The target is a DUF4649 domain-containing protein from Streptococcus.

Target sequence: MIEMTYTDAYDIERQQSFENPNDFIRVLMGCSTLPEYYPIKSVTYKGKDVGFHGTYGDLFPTFINFDWSAYEED

Starting antibody Fv, with heavy (HC) and light (LC) chains each numbered sequentially: VH: QVQLKQSGAELMKPGASVKISCKATGYTFTNYGIEWVKQRPGHGLEWIGEIYPQLDMANYNEKFKGKATLTADTSSNTAYMQLSSLTSEDSAVYYCARTIQVPYGNVLRFVMGFWGQGTSVTVSS VL: DIQLTQSPASLSASVGETVTITCRASGNIRTLLAWYQQKQGKSPQLLVYNANTLADGVPSRFSGSGSGTQYSLKINSLQPEDFGNYYCQHYVSRRRTFGGGTKLELK

Here is the predicted structure of the unmutated complex.
Amino acid sequence: MIEMTYTDAYDIERQQSFENPNDFIRVLMGCSTLPEYYPIKSVTYKGKDVGFHGTYGDLFPTFINFDWSAYEED
Amino acid sequence: QVQLKQSGAELMKPGASVKISCKATGYTFTNYGIEWVKQRPGHGLEWIGEIYPQLDMANYNEKFKGKATLTADTSSNTAYMQLSSLTSEDSAVYYCARTIQVPYGNVLRFVMGFWGQGTSVTVSS
Amino acid sequence: DIQLTQSPASLSASVGETVTITCRASGNIRTLLAWYQQKQGKSPQLLVYNANTLADGVPSRFSGSGSGTQYSLKINSLQPEDFGNYYCQHYVSRRRTFGGGTKLELK
Repeated sequence: MIEMTYTDAYDIERQQSFENPNDFIRVLMGCSTLPEYYPIKSVTYKGKDVGFHGTYGDLFPTFINFDWSAYEED
Repeated sequence: QVQLKQSGAELMKPGASVKISCKATGYTFTNYGIEWVKQRPGHGLEWIGEIYPQLDMANYNEKFKGKATLTADTSSNTAYMQLSSLTSEDSAVYYCARTIQVPYGNVLRFVMGFWGQGTSVTVSS
Repeated sequence: DIQLTQSPASLSASVGETVTITCRASGNIRTLLAWYQQKQGKSPQLLVYNANTLADGVPSRFSGSGSGTQYSLKINSLQPEDFGNYYCQHYVSRRRTFGGGTKLELK
């Protein structure tokens, strides 16, 4: 489970969820309804914050080759 | 050594289709995107689109939707661009380029780090 | 879409001169701008990314600068191999846009 928290145009925090990293990256590659300038407050994988700081447009280049295994449970 | 080798020059008739290849060597093909760029004399460079072989997904400049189709074959490490319904406006040199990830603060962005040699397409009038 | 306007469209200069090429964006591109060099009969090559960072192997006589909507490429002490075409390109969004180009010719 990946959870993305962002701030919309009305300064309201919103969340989107993705079942796994592959689903996340495919949505980021495809047509998105979110503006690329929207601030991303956090990205979590299996409840762990991966430390992302940026906008929606920064997600795909940052995560396409990201090592999610560092956030897997022991 | 990263290399992108493109297929040879094409002389085409109006209304035909052409498929240009871009064979990648020297890196893991699925780890990077391939960009396609058009260059006409006097018109500079135009971005056509990109394909990410890992995802088998492409993103296009709206101007080229319906004109260009981007595909990739991970078994041969080759990207392709097909141009359909050729006209004289399609006469150009076409480049493929591999992305590189560059740091931008705490995130990454893509630029075109490695370029193929170009493929000349000439459409007779 | 954000448009890029390069100037000048062409420029004549002598070896040893210093030249500056500009790229103006129609909106803020947050320094997400690259410069490419294309020599006669060759493919483009990356010179600068993120407005001011030199790509590997690029001579220090090249420098980029700018922020917001105004960007420039400076070439100090021109060498014979520097003549050709220069293009700016933004990547602030997924849709990439090139400037119209600047042809740098030997005077």

All structures and binding changes here are computational predictions, not experimental observations.

The first design makes HC F110L in CDR-H3 and is a far better predicted binder than the starting antibody. Phenylalanine rests against target Phe60, Pro61 and Ile64, and leucine lets go of only Ile64. HC Tyr52 picks up that contact, HC Gln101 gains a hydrogen bond to target Asn65, and HC Arg109 replaces HC Leu108 against target Pro61. The smaller hydrophobic side chain may let its neighbors settle more snugly. This design becomes the incumbent, the base for further mutations.

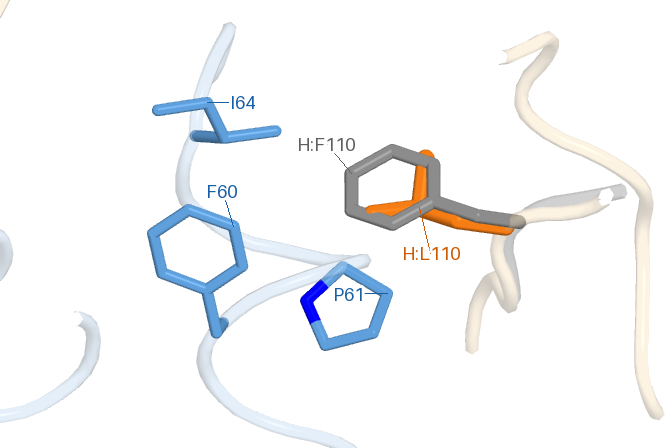
HC F110L, with the old side chain gray, the new one orange, and target Phe60, Pro61 and Ile64 blue. Only one of the repeated predictions is pictured each time, with dashes for its possible hydrogen bonds; the text follows the consensus of the predictions, so the two can differ.

LC R94T, in CDR-L3, gives a poorer predicted binder than the incumbent. Arginine hydrogen-bonds to the backbone of target Leu28 and Met29 and lies against Met29 and Phe60. Threonine only grazes Leu28 and Met29, probably for lack of reach. The salt bridge from LC Arg30 to target Asp58 also disappears.

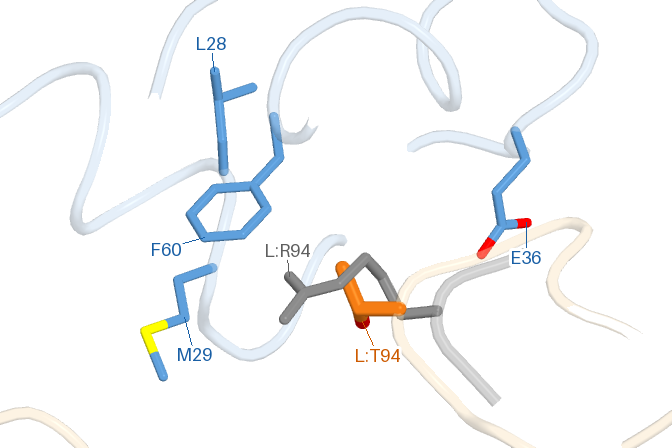
LC R94T beside target Leu28, Met29, Glu36 and Phe60.

With HC Y52F+A58L+V107I, the antibody is a far poorer predicted binder. In the incumbent, HC Tyr52 meets target Met29, Phe60 and Ile64, HC Ala58 brushes target Met29, and HC Val107 sits against target Phe52 and Asp58. The variant cannot be placed reliably on the target, so contacts cannot say which mutation does the damage.

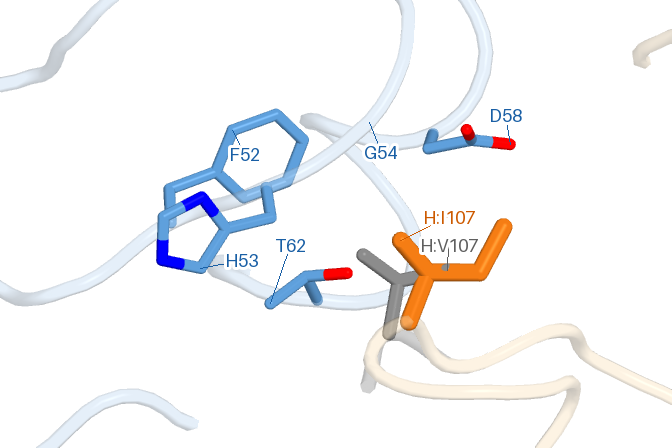
HC V107I near target Phe52, His53, Gly54, Asp58 and Thr62.

HC R109L, in CDR-H3, yields a much poorer predicted binder. Arginine forms a salt bridge with target Asp58 while lying along Gly57, Asp58 and Pro61. Leucine scarcely reaches Asp58 or Pro61, and LC Arg94 loses its hydrogen bond to target Met29. This acidic spot appears to need both length and positive charge.

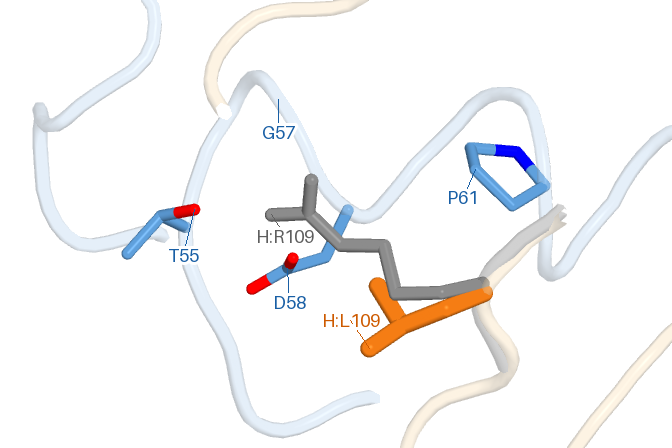
HC R109L with target Thr55, Gly57, Asp58 and Pro61.

Combining HC Y32K+R109Q with LC R94Y produces a far poorer predicted binder. HC Lys32 just brushes target Asn65, where tyrosine had no steady contact. HC Gln109 reduces the salt bridge with target Asp58 to a neutral hydrogen bond. LC Tyr94 bonds to the target backbone at Gly57 instead of Leu28 and Met29, and leans on Phe60 and Pro61. The lost charge pair is a plausible cause, though the mutations are not separated.

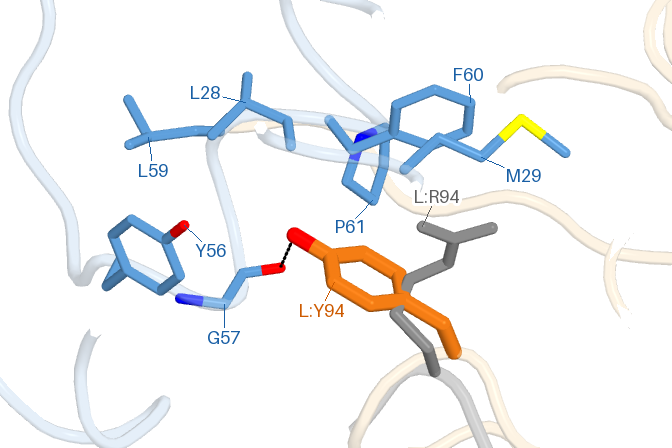
LC R94Y among target Leu28, Met29, Gly57, Phe60 and Pro61.

In CDR-H2, HC M57Y makes a much poorer predicted binder. Methionine nestles against target Arg26 and Met29, whereas tyrosine shifts to Met29 and Gly30. LC Arg94 also comes away from target Phe60. A flexible side chain may follow this helix surface better than a rigid ring.

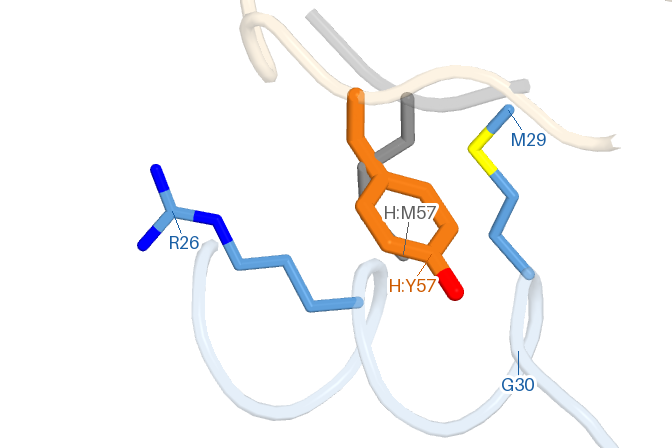
HC M57Y beside target Arg26, Met29 and Gly30.

The design carrying HC R109H+L110K and LC R30G is a far poorer predicted binder. It removes both arginines that pair with target Asp58 and puts a charge where leucine met target Phe60 and Pro61. Either could be costly, but no dependable bound structure emerges to show the new contacts.

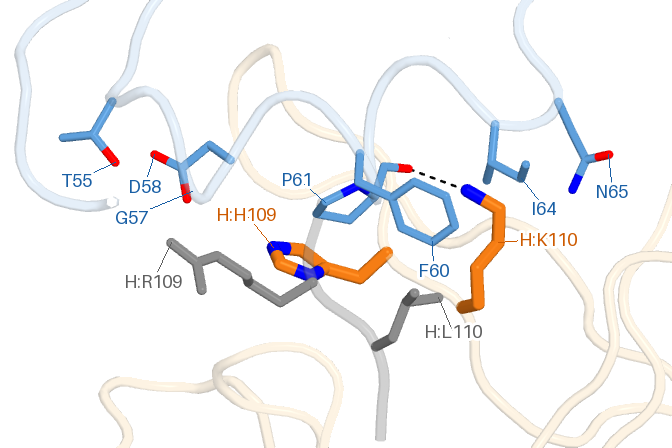
HC R109H+L110K near target Gly57, Asp58, Phe60, Pro61 and Ile64.

HC N106G+V107A together with LC S93Q gives a better predicted binder. In CDR-H3, Gly106 grazes target His53 where asparagine had no stable partner, and Ala107 keeps valine's contacts with target Phe52 and Asp58. LC Ser93 rested against target Glu36, and its replacement hydrogen-bonds to that residue through the backbone.

HC Arg109 gains a salt bridge to target Glu36 too, while links are lost from HC Gln101 to target Asn65, LC Arg30 to target Asp58, and LC Arg94 to target Leu28. A slimmer loop might help HC Arg109 reach both acids, but no single mutation can take the credit. All three carry forward in the new incumbent.

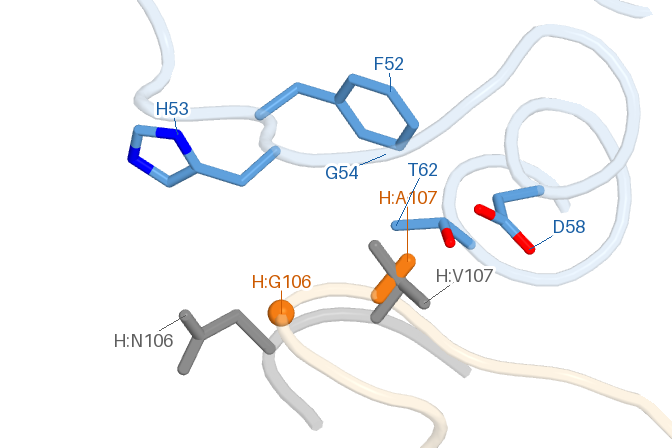
HC N106G+V107A with target Phe52, His53, Gly54, Asp58 and Thr62.

Against this incumbent, HC Y52N in CDR-H2 is a poorer predicted binder. Tyrosine spans target Met29, Phe60 and Ile64, but asparagine reaches only Met29. HC Leu55 also loses its hold on target Arg26 and Phe60. New contacts elsewhere, including a hydrogen bond from HC Gln54 to target Asn22, apparently cannot replace a ring covering this hydrophobic patch.

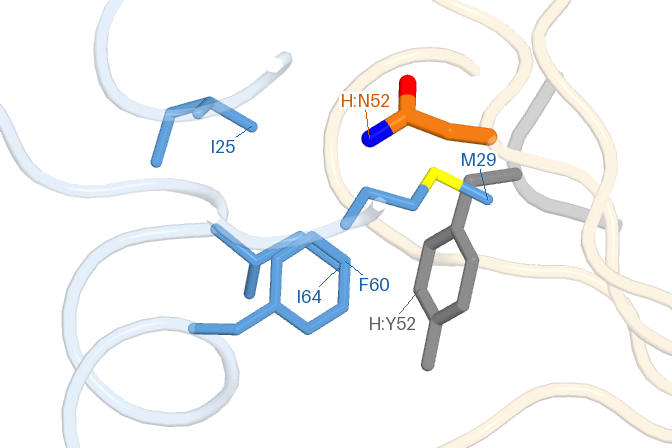
HC Y52N facing target Ile25, Met29, Phe60 and Ile64.

HC N31D+L55I+R109Y results in a far poorer predicted binder. HC Asp31 preserves the backbone hydrogen bond to target Asn65. HC Ile55 stays against target Ile25 and Met29 but gives up Phe60, Ile64 and the hydrogen bond to Arg26. HC Tyr109 hydrogen-bonds to target Asp58 in place of the salt bridges to Glu36 and Asp58. Lost charge pairing and thinner hydrophobic coverage may both contribute.

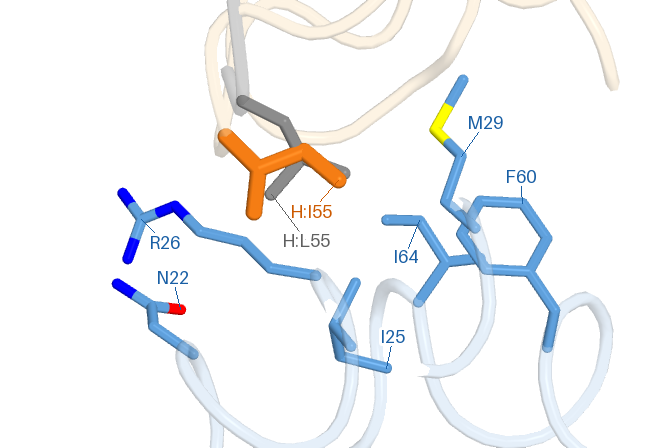
HC L55I among target Ile25, Arg26, Met29, Phe60 and Ile64.

HC R109K makes the antibody a much poorer predicted binder. Lysine retains the salt bridge to target Asp58 and the hydrogen bond to the Gly57 backbone, but loses Glu36 and no longer lies against Gly57 and Pro61. Charge alone seems insufficient: arginine's broad, flat guanidinium group can engage more partners than lysine's compact amine.

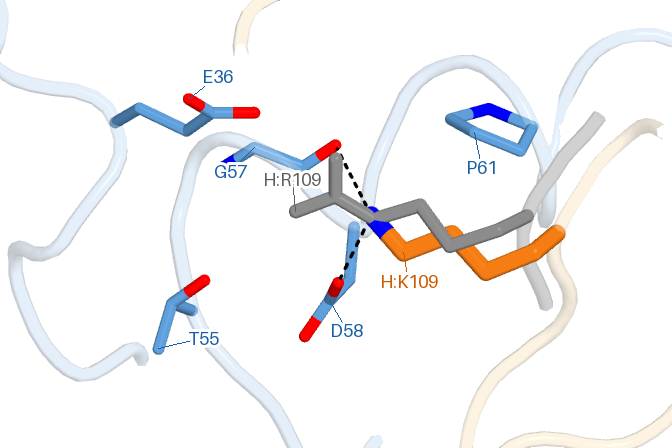
HC R109K with target Glu36, Thr55, Gly57, Asp58 and Pro61.

HC M57Y, now made on the current incumbent, is again a far poorer predicted binder. Tyrosine keeps target Met29 but drops methionine's contact with Arg26. The same loss in both backgrounds suggests that this contact matters.

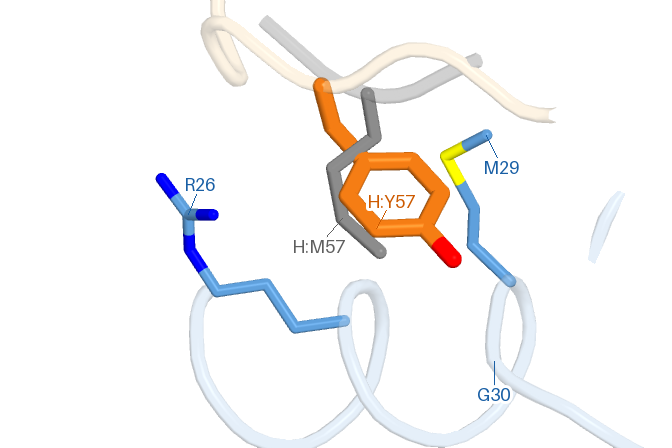
HC M57Y alongside target Arg26, Met29 and Gly30.

HC L55N+R109P+L110V leaves a far poorer predicted binder. Asparagine puts a polar group where leucine covered target Ile25, Met29, Phe60 and Ile64. Proline removes arginine's charge and restricts the CDR-H3 backbone, while valine shortens the side chain that met target Phe60 and Pro61. With no trustworthy placement for the variant, these remain possible causes only.

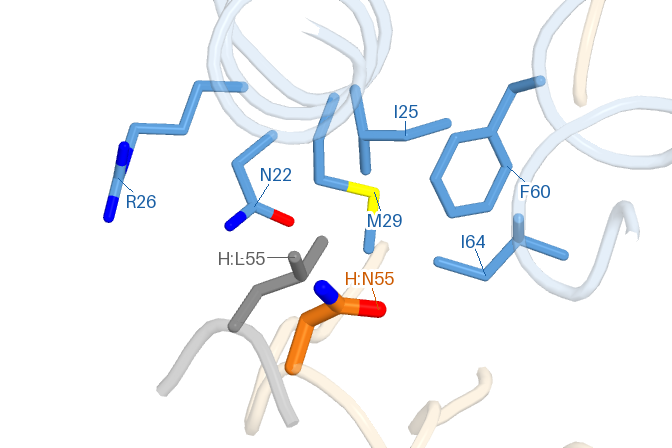
HC L55N near target Ile25, Arg26, Met29, Phe60 and Ile64.

With HC L55F alone, the design is a poorer predicted binder. Phenylalanine keeps the backbone hydrogen bond to target Arg26 and the contacts with Ile25 and Ile64, but leans on Asn22 and Arg26 instead of Met29 and Phe60. Leucine seems to fit the middle of the hydrophobic patch better than the bulkier ring.

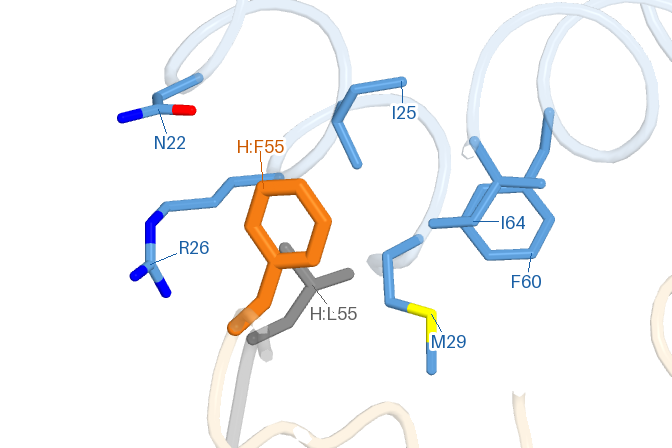
HC L55F with target Asn22, Ile25, Arg26, Met29, Phe60 and Ile64.

Back in CDR-H3, HC L110Q gives a much poorer predicted binder. Leucine touches target Phe60 and Pro61, while glutamine holds only Pro61. A polar amide is probably a weak substitute for hydrocarbon against an aromatic ring.

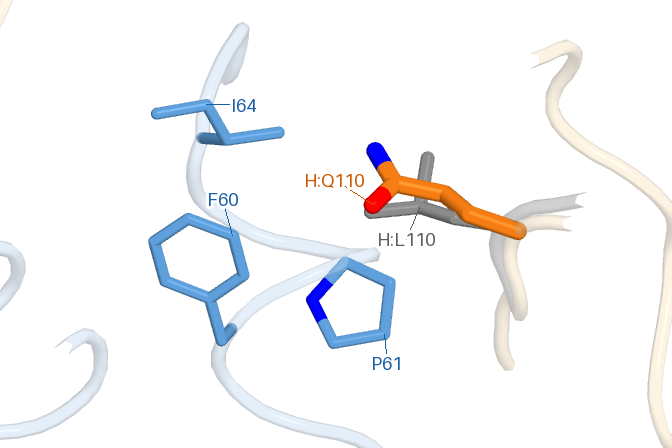
HC L110Q beside target Phe60, Pro61 and Ile64.

HC Y52W is a comparable predicted binder, and the incumbent stays. Tryptophan covers target Met29, Phe60 and Ile64 just as tyrosine does, suggesting that either ring can do the job. Elsewhere, HC Glu50 gains contact with target Met29 and HC Leu108 with target Pro61, while HC Arg109 loses its hydrogen bond to target Gly57.

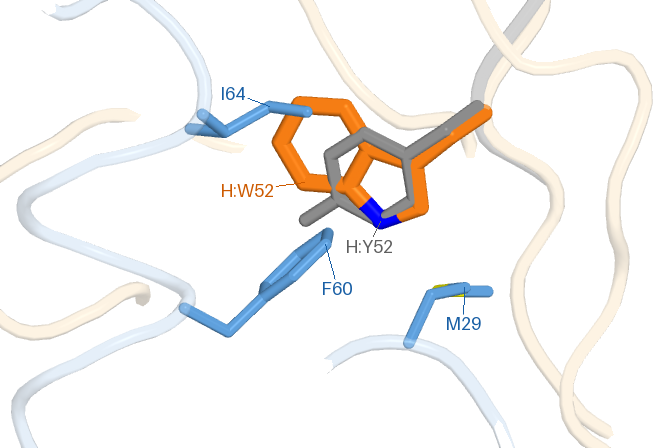
HC Y52W facing target Met29, Phe60 and Ile64.

The design with HC Y52T+R109G+L110F is a far poorer predicted binder. Threonine removes the ring that covered target Met29, Phe60 and Ile64, and glycine takes away the side chain that paired with target Glu36 and Asp58. Phenylalanine restores the bulkier starting residue where leucine met target Phe60 and Pro61. Each could contribute, but the modelled complex is too uncertain to reveal the new contacts.

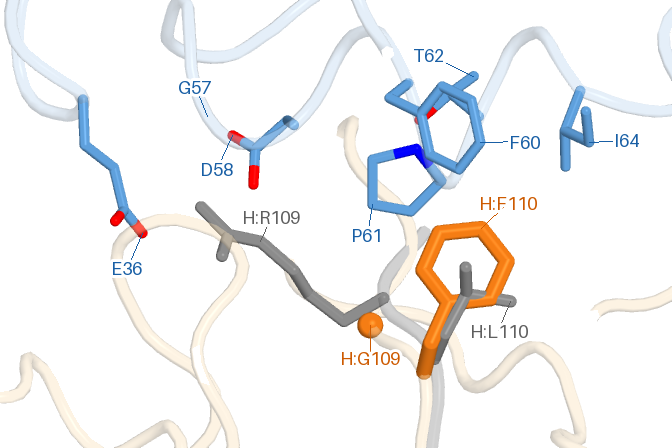
HC R109G+L110F, with the variant laid onto the incumbent's pose, near target Glu36, Gly57, Asp58, Phe60, Pro61 and Ile64.

In CDR-H1, HC N31Y yields a roughly equivalent predicted binder and is not kept. Both residues hydrogen-bond to target Asn65 through their backbone, which likely explains why the side chain makes little difference.

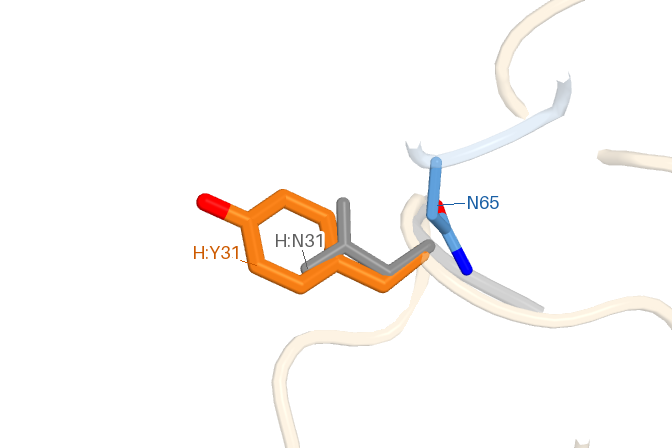
HC N31Y next to target Asn65.

The best design overall carries HC N106G+V107A+F110L and LC S93Q. It is a far better predicted binder than the starting antibody, with a confidently modelled interface.

Final sequence: VH: QVQLKQSGAELMKPGASVKISCKATGYTFTNYGIEWVKQRPGHGLEWIGEIYPQLDMANYNEKFKGKATLTADTSSNTAYMQLSSLTSEDSAVYYCARTIQVPYGGALRLVMGFWGQGTSVTVSS VL: DIQLTQSPASLSASVGETVTITCRASGNIRTLLAWYQQKQGKSPQLLVYNANTLADGVPSRFSGSGSGTQYSLKINSLQPEDFGNYYCQHYVQRRRTFGGGTKLELK

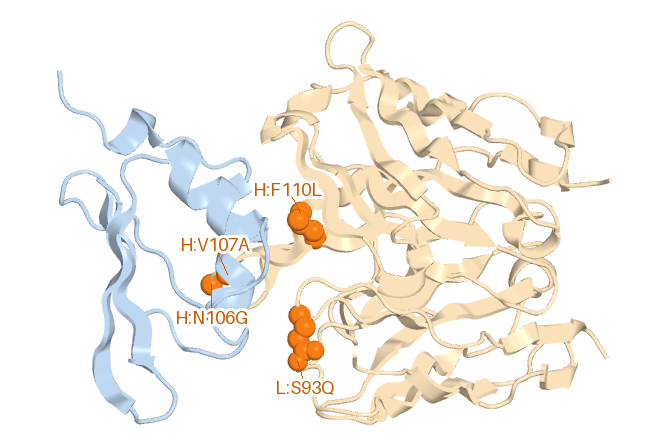
The final complex, with the target pale blue, the binder pale orange, and side chains that differ from the start as orange spheres.

The predictions favor a binder that covers the target's hydrophobic patch of Ile25, Met29, Phe60, Pro61 and Ile64 with well-fitted side chains. That means leucine at HC 55 and HC 110, tyrosine or tryptophan at HC 52, and flexible methionine at HC 57 reaching target Arg26. They also favor arginine at HC 109 to bridge target Glu36 and Asp58, and at LC 94 to reach the target backbone at Met29. Small residues at HC 106 and 107 with glutamine at LC 93 help as a set, while HC 31 tolerates tyrosine.

By the same predictions, the changes to avoid are replacing HC Arg109, even with lysine, shortening LC Arg94, putting polar amides at HC 52 or 110, and placing aromatic rings at HC 55, 57 or 110.